Biochemist: The target is a DUF1508 domain-containing protein from Bacteroidota: MAKYVMTKTSDNEFRWVLKAGNGEPLLTSETFTTKQNCRASIESSKKNLGDDSFKKLDSVRHQPYFTQVAGNHQPLATSEMYASAQSRDNGIESVRKNAPDAQIEDLT

The starting nanobody, numbered sequentially along its chain, is: QLQLVESGGGLVQAGGSMRLSCAASGTIDIFILGWHRQAPGKQRELVAKIYFGSTKYDDSVKGRFTISRDNTKNTVYLQMNSLKVEDTAVYYCAARPIFDLDLGYWGQGTQVTVSS

The two are predicted to dock like this:
Amino acid sequence: MAKYVMTKTSDNEFRWVLKAGNGEPLLTSETFTTKQNCRASIESSKKNLGDDSFKKLDSVRHQPYFTQVAGNHQPLATSEMYASAQSRDNGIESVRKNAPDAQIEDLT
Amino acid sequence: QLQLVESGGGLVQAGGSMRLSCAASGTIDIFILGWHRQAPGKQRELVAKIYFGSTKYDDSVKGRFTISRDNTKNTVYLQMNSLKVEDTAVYYCAARPIFDLDLGYWGQGTQVTVSS
Repeated sequence: MAKYVMTKTSDNEFRWVLKAGNGEPLLTSETFTTKQNCRASIESSKKNLGDDSFKKLDSVRHQPYFTQVAGNHQPLATSEMYASAQSRDNGIESVRKNAPDAQIEDLT
Repeated sequence: QLQLVESGGGLVQAGGSMRLSCAASGTIDIFILGWHRQAPGKQRELVAKIYFGSTKYDDSVKGRFTISRDNTKNTVYLQMNSLKVEDTAVYYCAARPIFDLDLGYWGQGTQVTVSS
């Protein structure tokens, strides 16, 4: 079962990672100074699942990845690097499938 | 292992401007990047950080400092305007891999001295 895992960073900020059922990270957020803002970011991630919510990108080393963006086009989260555009596209579909019902695991 | 080297520091008059640069030895695409500073006798404090295009600033520098990045050059910048004597510090570049935020890379620092 996919989960939004929320943790505290070593500098006392908060971030979330959407993990697939096998534990693989699908999306990693920025950091937030409050848990409340981190939770709000999770809710935004659950809402931004349309075709315009994902930006397909390549790193400077030509590794495919994507970001999830809010309605104002601000980045919410970033995928890991993928070996191919097809596996990156599968990662996007995995987010769309799993995010709506994913529960929050609070490890802070 | 990512290495970070700051440059651009020096002596500047109050009210002046200065731009710091931080060259990374590898790709910085999937990093949270930031600038910290440490004045004599004080603890190191966050000045600015950037997550892709999303920026956050300490209140003391908001409106005066701008962080930016150029991923094709593996470089992070801090534009500092309207400098004040209290901005005097050693400025450190920091990079944290987004997938392991407990792992951090730091530069050796560049001195910024603001004279009245």

Structural biologist: All the structures and binding outcomes here are computed predictions, not measurements.

Biochemist: I wonder how nanobody mutation Y51->I affects recognition. This CDR2 tyrosine lies against target S29, E30 and A77 and hydrogen-bonds to the backbone of T28 and T78.

Structural biologist: Predicted recognition suffers, and the variant cannot be placed reliably on the target. A short, branched isoleucine probably cannot cover the surface that a flat ring does.

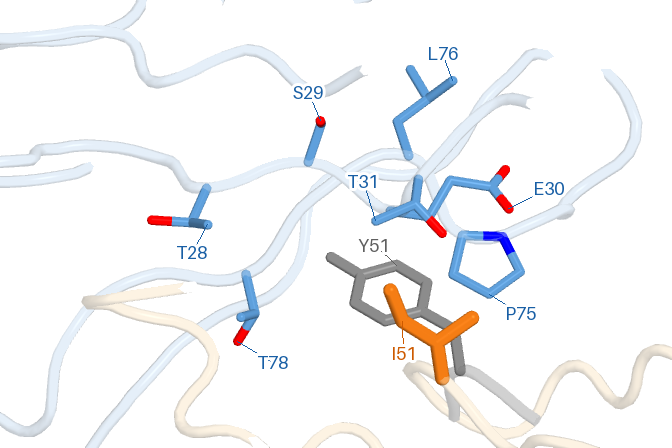
Y51->I near target T28, E30 and T78, with the old side chain gray, the new one orange and target residues blue. These views use one predicted model apiece and draw its polar contacts as dashes; a bond that most other predictions lack is treated as absent in the text.

Biochemist: In CDR3, I98 rests on target T28 and T78. Can I order I98->Q without worrying about losing binding?

Structural biologist: No, binding is predicted to drop, and no dependable complex emerges. Those threonines offer methyl groups, which may suit a hydrocarbon better than a polar amide.

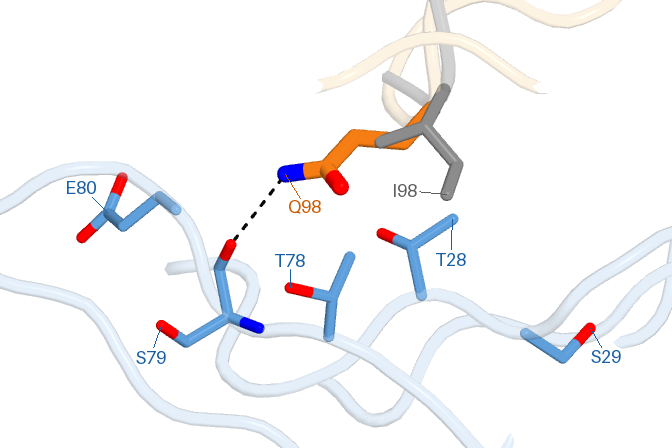
I98->Q beside target T28 and T78.

Biochemist: Is R96->N a gain-of-affinity substitution? That CDR3 arginine hydrogen-bonds to target S10 and forms a salt bridge with D11.

Structural biologist: No, it reduces predicted affinity and leaves the binding mode uncertain. Asparagine is short and neutral, so losing the charge pair is a plausible cause.

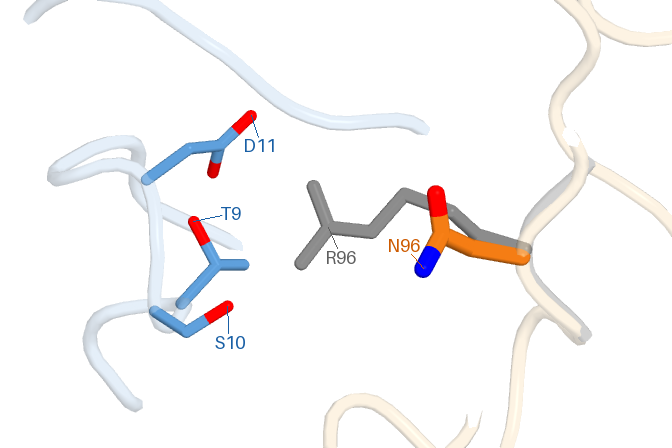
R96->N laid onto the starting design's pose, near target T9, S10 and D11.

Biochemist: Back at the isoleucine touching target T28 and T78, should I expect I98->R to leave binding intact, or change it?

Structural biologist: Expect a change for the worse, with no convincing placement. Like glutamine, arginine probably costs too much to strip of water here. The starting design remains the parent.

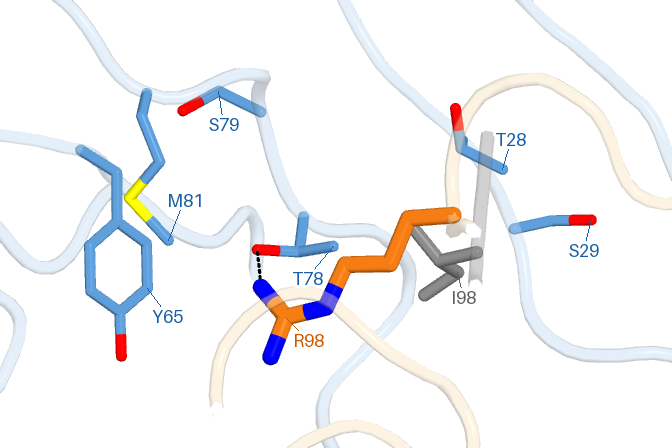
I98->R near target T28, Y65, T78 and M81.

Biochemist: I30 in CDR1 contacts target Y65 and M81. Does the I30->F variant hold on more tightly?

Structural biologist: Seemingly yes, and the predicted gain is large. Phenylalanine keeps both partners, while nanobody D29 settles against target V60 and nanobody F99 against target T78. Aromatic rings pair well with tyrosine and methionine, and the larger side chain likely fills this patch better. This becomes the parent.

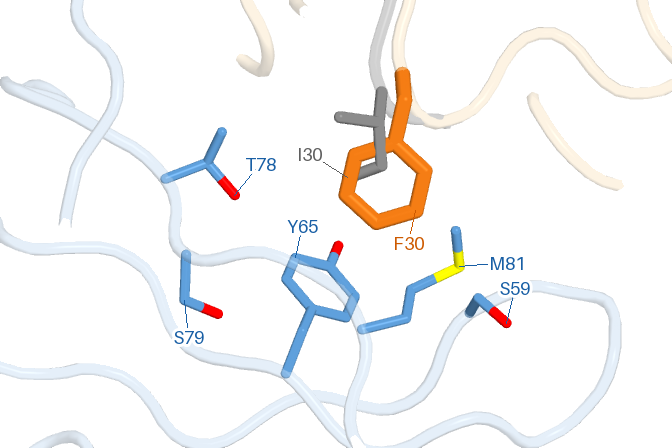
I30->F beside target S59, Y65 and M81.

Biochemist: Could you help me understand how T27->G/S54->D affects recognition? T27 in CDR1 grazes target V60 and R61, and S54 in CDR2 leans on target P75.

Structural biologist: Recognition suffers in the prediction. G27 has no consistent partner. D54 touches target Q74 and P75 and hydrogen-bonds to Q74, but brings negative charge close to target E30. Repulsion may outweigh that bond, although glycine could also loosen CDR1.

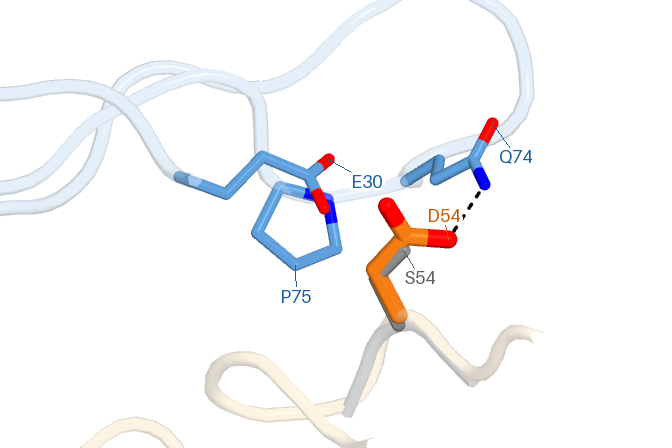
S54->D near target E30, Q74 and P75.

Biochemist: Can I order I32->L/G53->R/R96->L/L101->F without losing binding? In the parent, I32 skims target E30 and T31, G53 skims target P75, R96 pairs with target D11, and L101 in CDR3 covers target T9 and R15.

Structural biologist: No, predicted binding drops sharply. L32 meets target T31 and F101 keeps target R15, but R53 finds no lasting partner and L96 only brushes target S10 and D11. Nanobody D29 also lets go of target V60. The lost salt bridge is a suspect, given R96->N, but these mutations aren't separated.

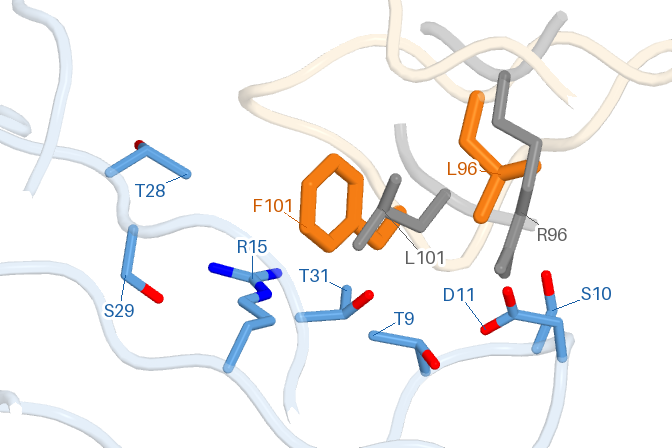
L101->F and R96->L near target T9, S10, D11 and R15.

Biochemist: F99 in CDR3 spreads over target T28, T78, S79 and E80. Does F99->T gain affinity?

Structural biologist: No, it greatly reduces predicted affinity, and no trustworthy arrangement appears. Threonine is probably too small to span the surface under the ring.

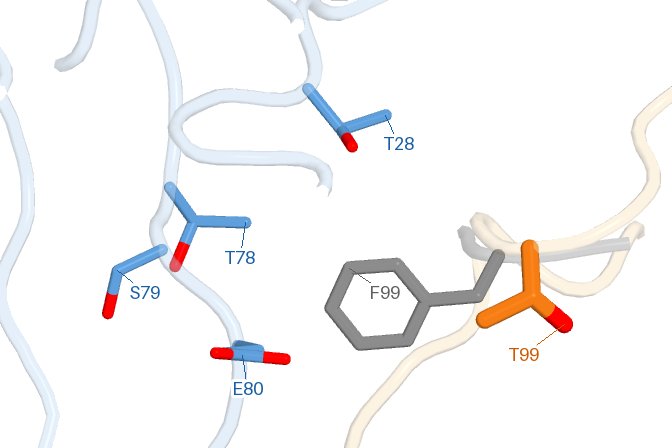
F99->T beside target T28, T78, S79 and E80.

Biochemist: Should D29->E/Y51->F leave binding intact, or change it? D29 in CDR1 touches target V60 and hydrogen-bonds to its backbone. Y51 still bonds to the backbone of target T28 and T78, lying against S29, E30, P75 and A77.

Structural biologist: It is predicted to change for the better. E29 keeps its hold on target V60 and adds S59, which nanobody F30 now reaches too. F51 gives up the hydrogen bonds but keeps the ring's neighbours and adds target L76. The hydroxyl therefore looks dispensable, though either mutation could supply the gain. Both carry forward.

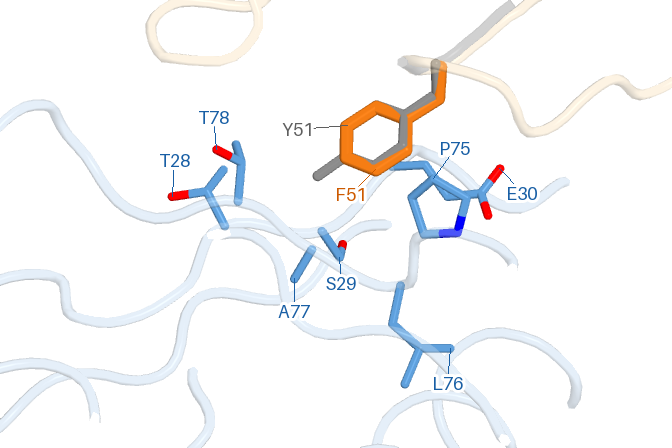
Y51->F among target S29, E30, P75, L76 and A77.

Biochemist: Does F30->H/K49->R/R96->Y/L101->F grip more tightly? F30 contacts target S59, Y65 and M81, and K49 in CDR2 bonds with target E13 and T31. R96 pairs with target D11, and L101 touches target R15.

Structural biologist: Seemingly not; its modelled grip loosens greatly. H30 keeps only target M81, and Y96 hardly reaches target D11, while R49 and F101 retain their partners. That suggests positions 30 and 96 as the trouble, without isolating either.

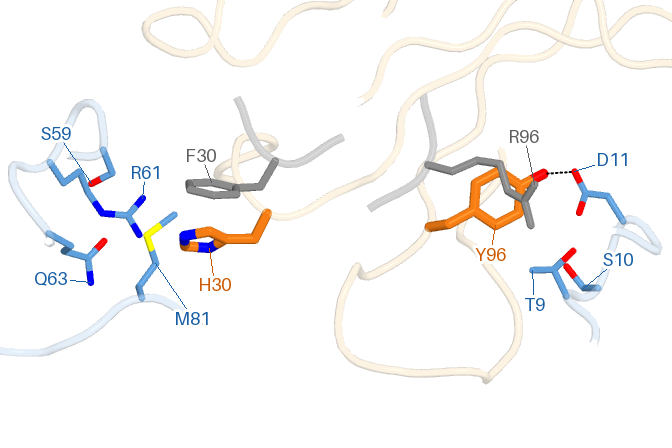
F30->H and R96->Y with target S10, D11, S59 and M81.

Biochemist: I wonder what I32->H/F51->I does to recognition. I32 in CDR1 now sits against target E30, which the F51 ring also touches, along with target S29 and P75 through A77.

Structural biologist: Predicted recognition suffers badly. I51 retains only target E30, H32 just grazes target T31, and the nanobody shifts, breaking its K49 salt bridge to target E13. As with Y51->I, the ring may be needed to seat CDR2, though histidine could contribute.

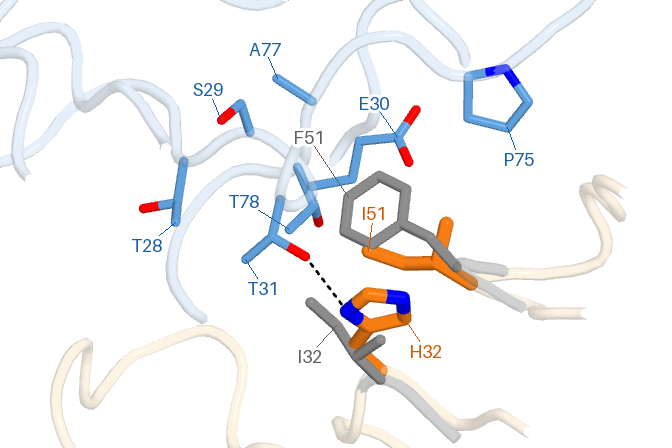
F51->I and I32->H near target S29, E30, T31 and P75.

Biochemist: Is F99->R safe to order? The ring it replaces touches target T28, T78, S79 and the acidic E80.

Structural biologist: No, binding is expected to drop. Arginine forms a salt bridge with target E80 but abandons the other partners. A charge pair apparently cannot repay the loss of broad packing.

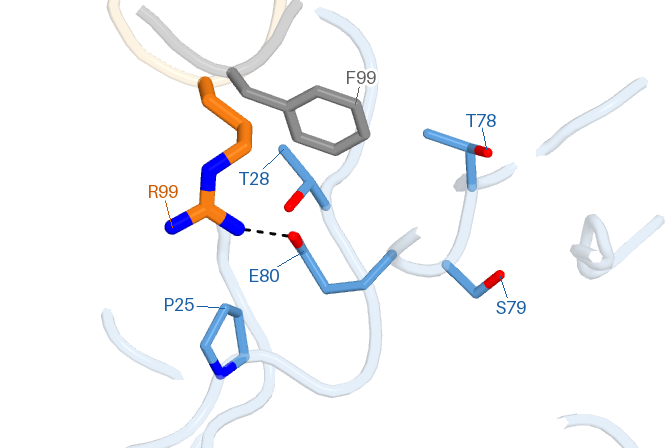
F99->R beside target T28, T78, S79 and E80.

Biochemist: Does E29->P/K49->R/F51->L/F99->G raise affinity? E29 contacts target S59 and V60, and K49 target E13 and T31. F51 covers the target around E30 and A77, and F99 around T28 and T78.

Structural biologist: No, computed affinity falls steeply, and the complex is too uncertain to read contacts from. Removing both rings is the likeliest cause, since earlier single mutations removing either were harmful.

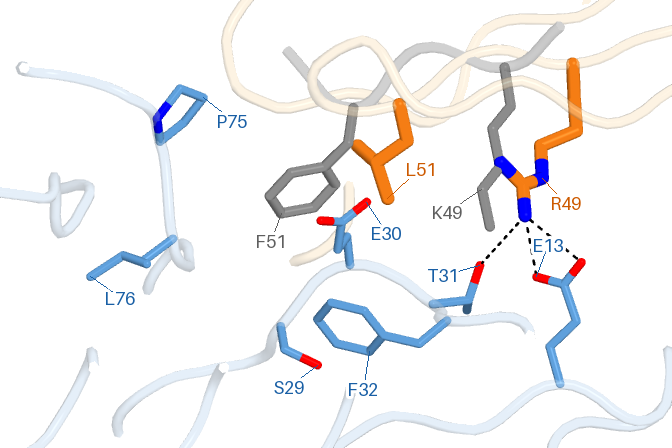
F51->L and K49->R near target E13, E30, T31 and P75.

Biochemist: T55 in CDR2 has no regular contact with the target. Should I expect T55->P to change binding?

Structural biologist: Expect binding to stay intact. Proline only brushes target Q74, so this peripheral position seems to tolerate a constrained backbone. The parent stays as it is.

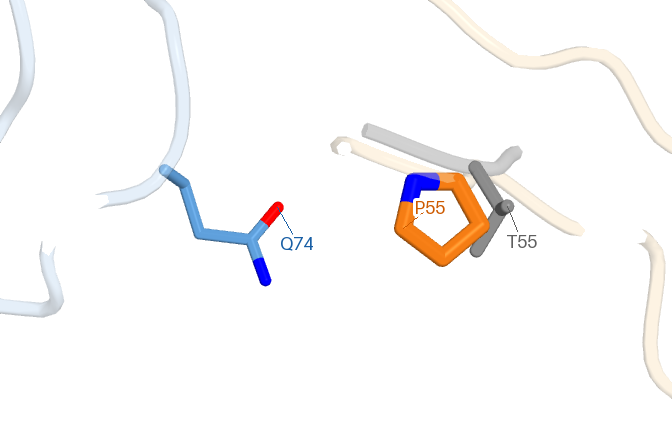
T55->P near target Q74.

Biochemist: Does G53->T/T55->P/K56->R/L101->P hold on more tightly? In CDR2, G53 skims target P75, T55 lacks a partner, and K56 forms a salt bridge with target E30. L101 rests on target R15.

Structural biologist: Seemingly yes, by the prediction. R56 keeps the bridge and also lies against target E30, P101 touches target T9 and R15, and T53 and P55 make only glancing contact. Nanobody R96 gains bonds to target E13 and T31, though the I98 backbone loses one to target R15. Broader arginine contact or a stiffer CDR3 might help, but no single mutation can take the credit, and T55->P alone is neutral. All four enter the parent.

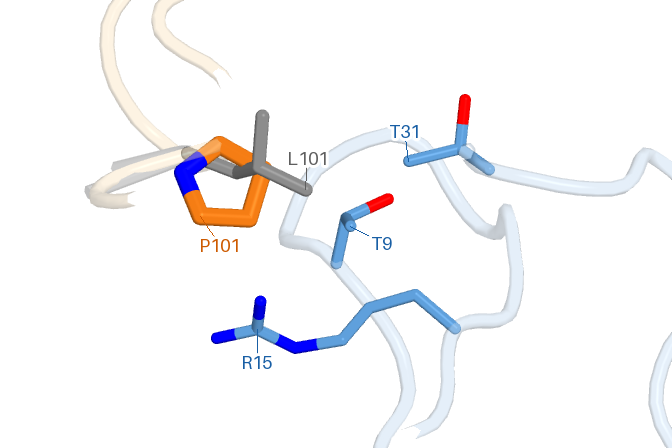
L101->P near target T9, R15 and T31.

Biochemist: Can you explain how the reversal F51->Y affects recognition? The phenylalanine touches target S29, E30, P75, L76 and A77.

Structural biologist: Predicted recognition looks essentially the same. Tyrosine regains the backbone hydrogen bonds to target T28 and T78 but loses L76. Those bonds may only repay the cost of burying the hydroxyl. The parent keeps F51.

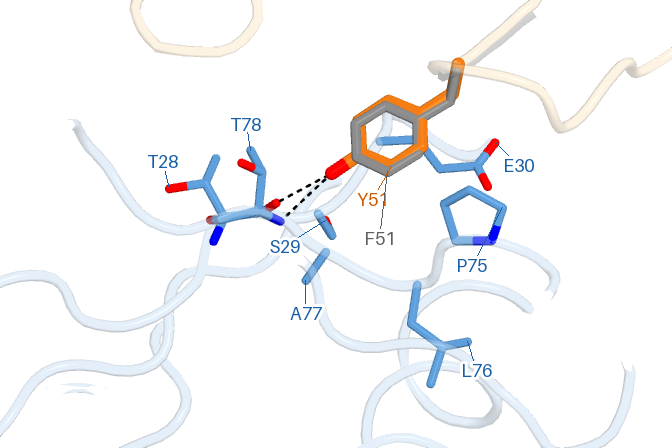
F51->Y among target T28, E30, L76 and T78.

Biochemist: Can I order F51->L/T53->I/R56->G/R96->A without worry? F51 occupies that same patch, T53 grazes target P75, R56 pairs with target E30, and R96 engages target D11, E13 and T31.

Structural biologist: No, predicted binding drops a long way, and no credible docking remains. Losing the ring along with both arginines' salt bridges probably removes too much, though their shares are unknown.

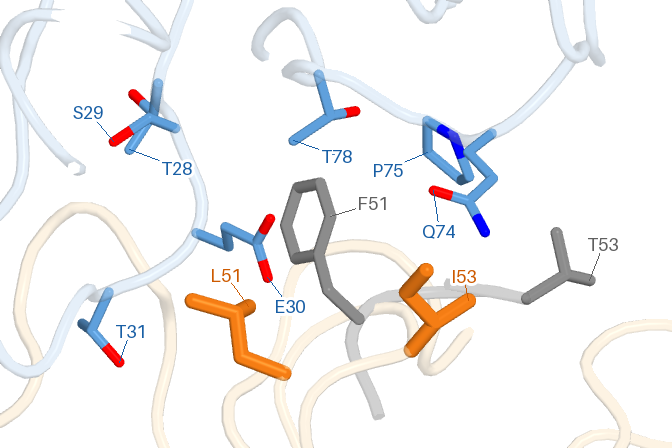
F51->L and T53->I near target S29, E30, Q74 and P75.

Biochemist: Is F52->L/D100->N a gain in affinity? F52 in CDR2 contacts target Y65, T67, P75 and T78, while D100 in CDR3 has no stable partner.

Structural biologist: No, predicted affinity is about unchanged, so the parent stands. L52 keeps only target P75, and N100 remains unengaged. The contacts don't explain why losing that packing costs so little.

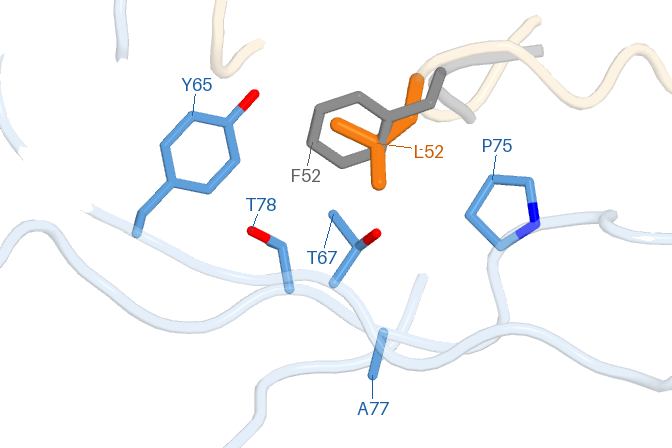
F52->L beside target Y65, T67, P75 and T78.

Biochemist: Which design comes out best overall?

Structural biologist: The one carrying D29->E/I30->F/Y51->F/G53->T/T55->P/K56->R/L101->P. It is predicted to bind far better than the start, with a confidently modelled interface: QLQLVESGGGLVQAGGSMRLSCAASGTIEFFILGWHRQAPGKQRELVAKIFFTSPRYDDSVKGRFTISRDNTKNTVYLQMNSLKVEDTAVYYCAARPIFDPDLGYWGQGTQVTVSS

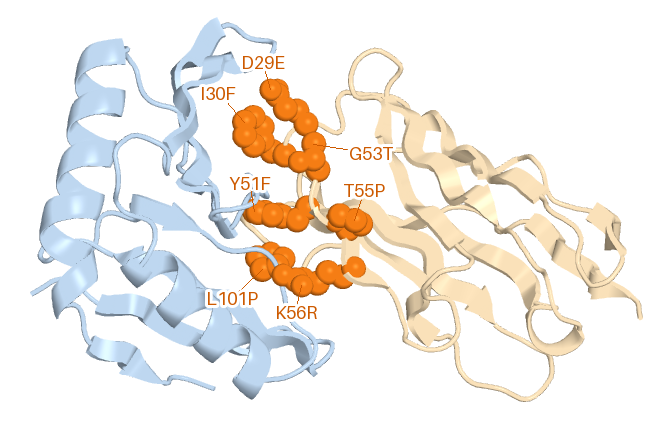
The final complex, with the target pale blue, the nanobody pale orange and side chains that differ from the start as orange spheres.

Biochemist: So what does this target want from a binder?

Structural biologist: The predictions favor aromatic rings at three nanobody positions. Phenylalanine at 30, against target Y65 and M81, gives the clearest single gain. Position 51 takes phenylalanine or tyrosine, between target E30 and A77. Position 99 prefers phenylalanine, with the nonpolar I98 beside it, over target T28 and T78. The ring at nanobody position 52 looks less important.

They also favor positive residues facing the target's acids: nanobody R96 at target D11 and E13, K49 at target E13, and lysine or arginine at 56 for target E30. Among these, only R96 has the support of a single mutation. Nanobody E29 and P101 belong to improved variants, but their own contributions are unresolved.

For predicted binding, avoid removing the ring at 51 or 99, putting polar or charged residues at 98, or neutralising 96. More tentatively, avoid an acid at 54, close to target E30.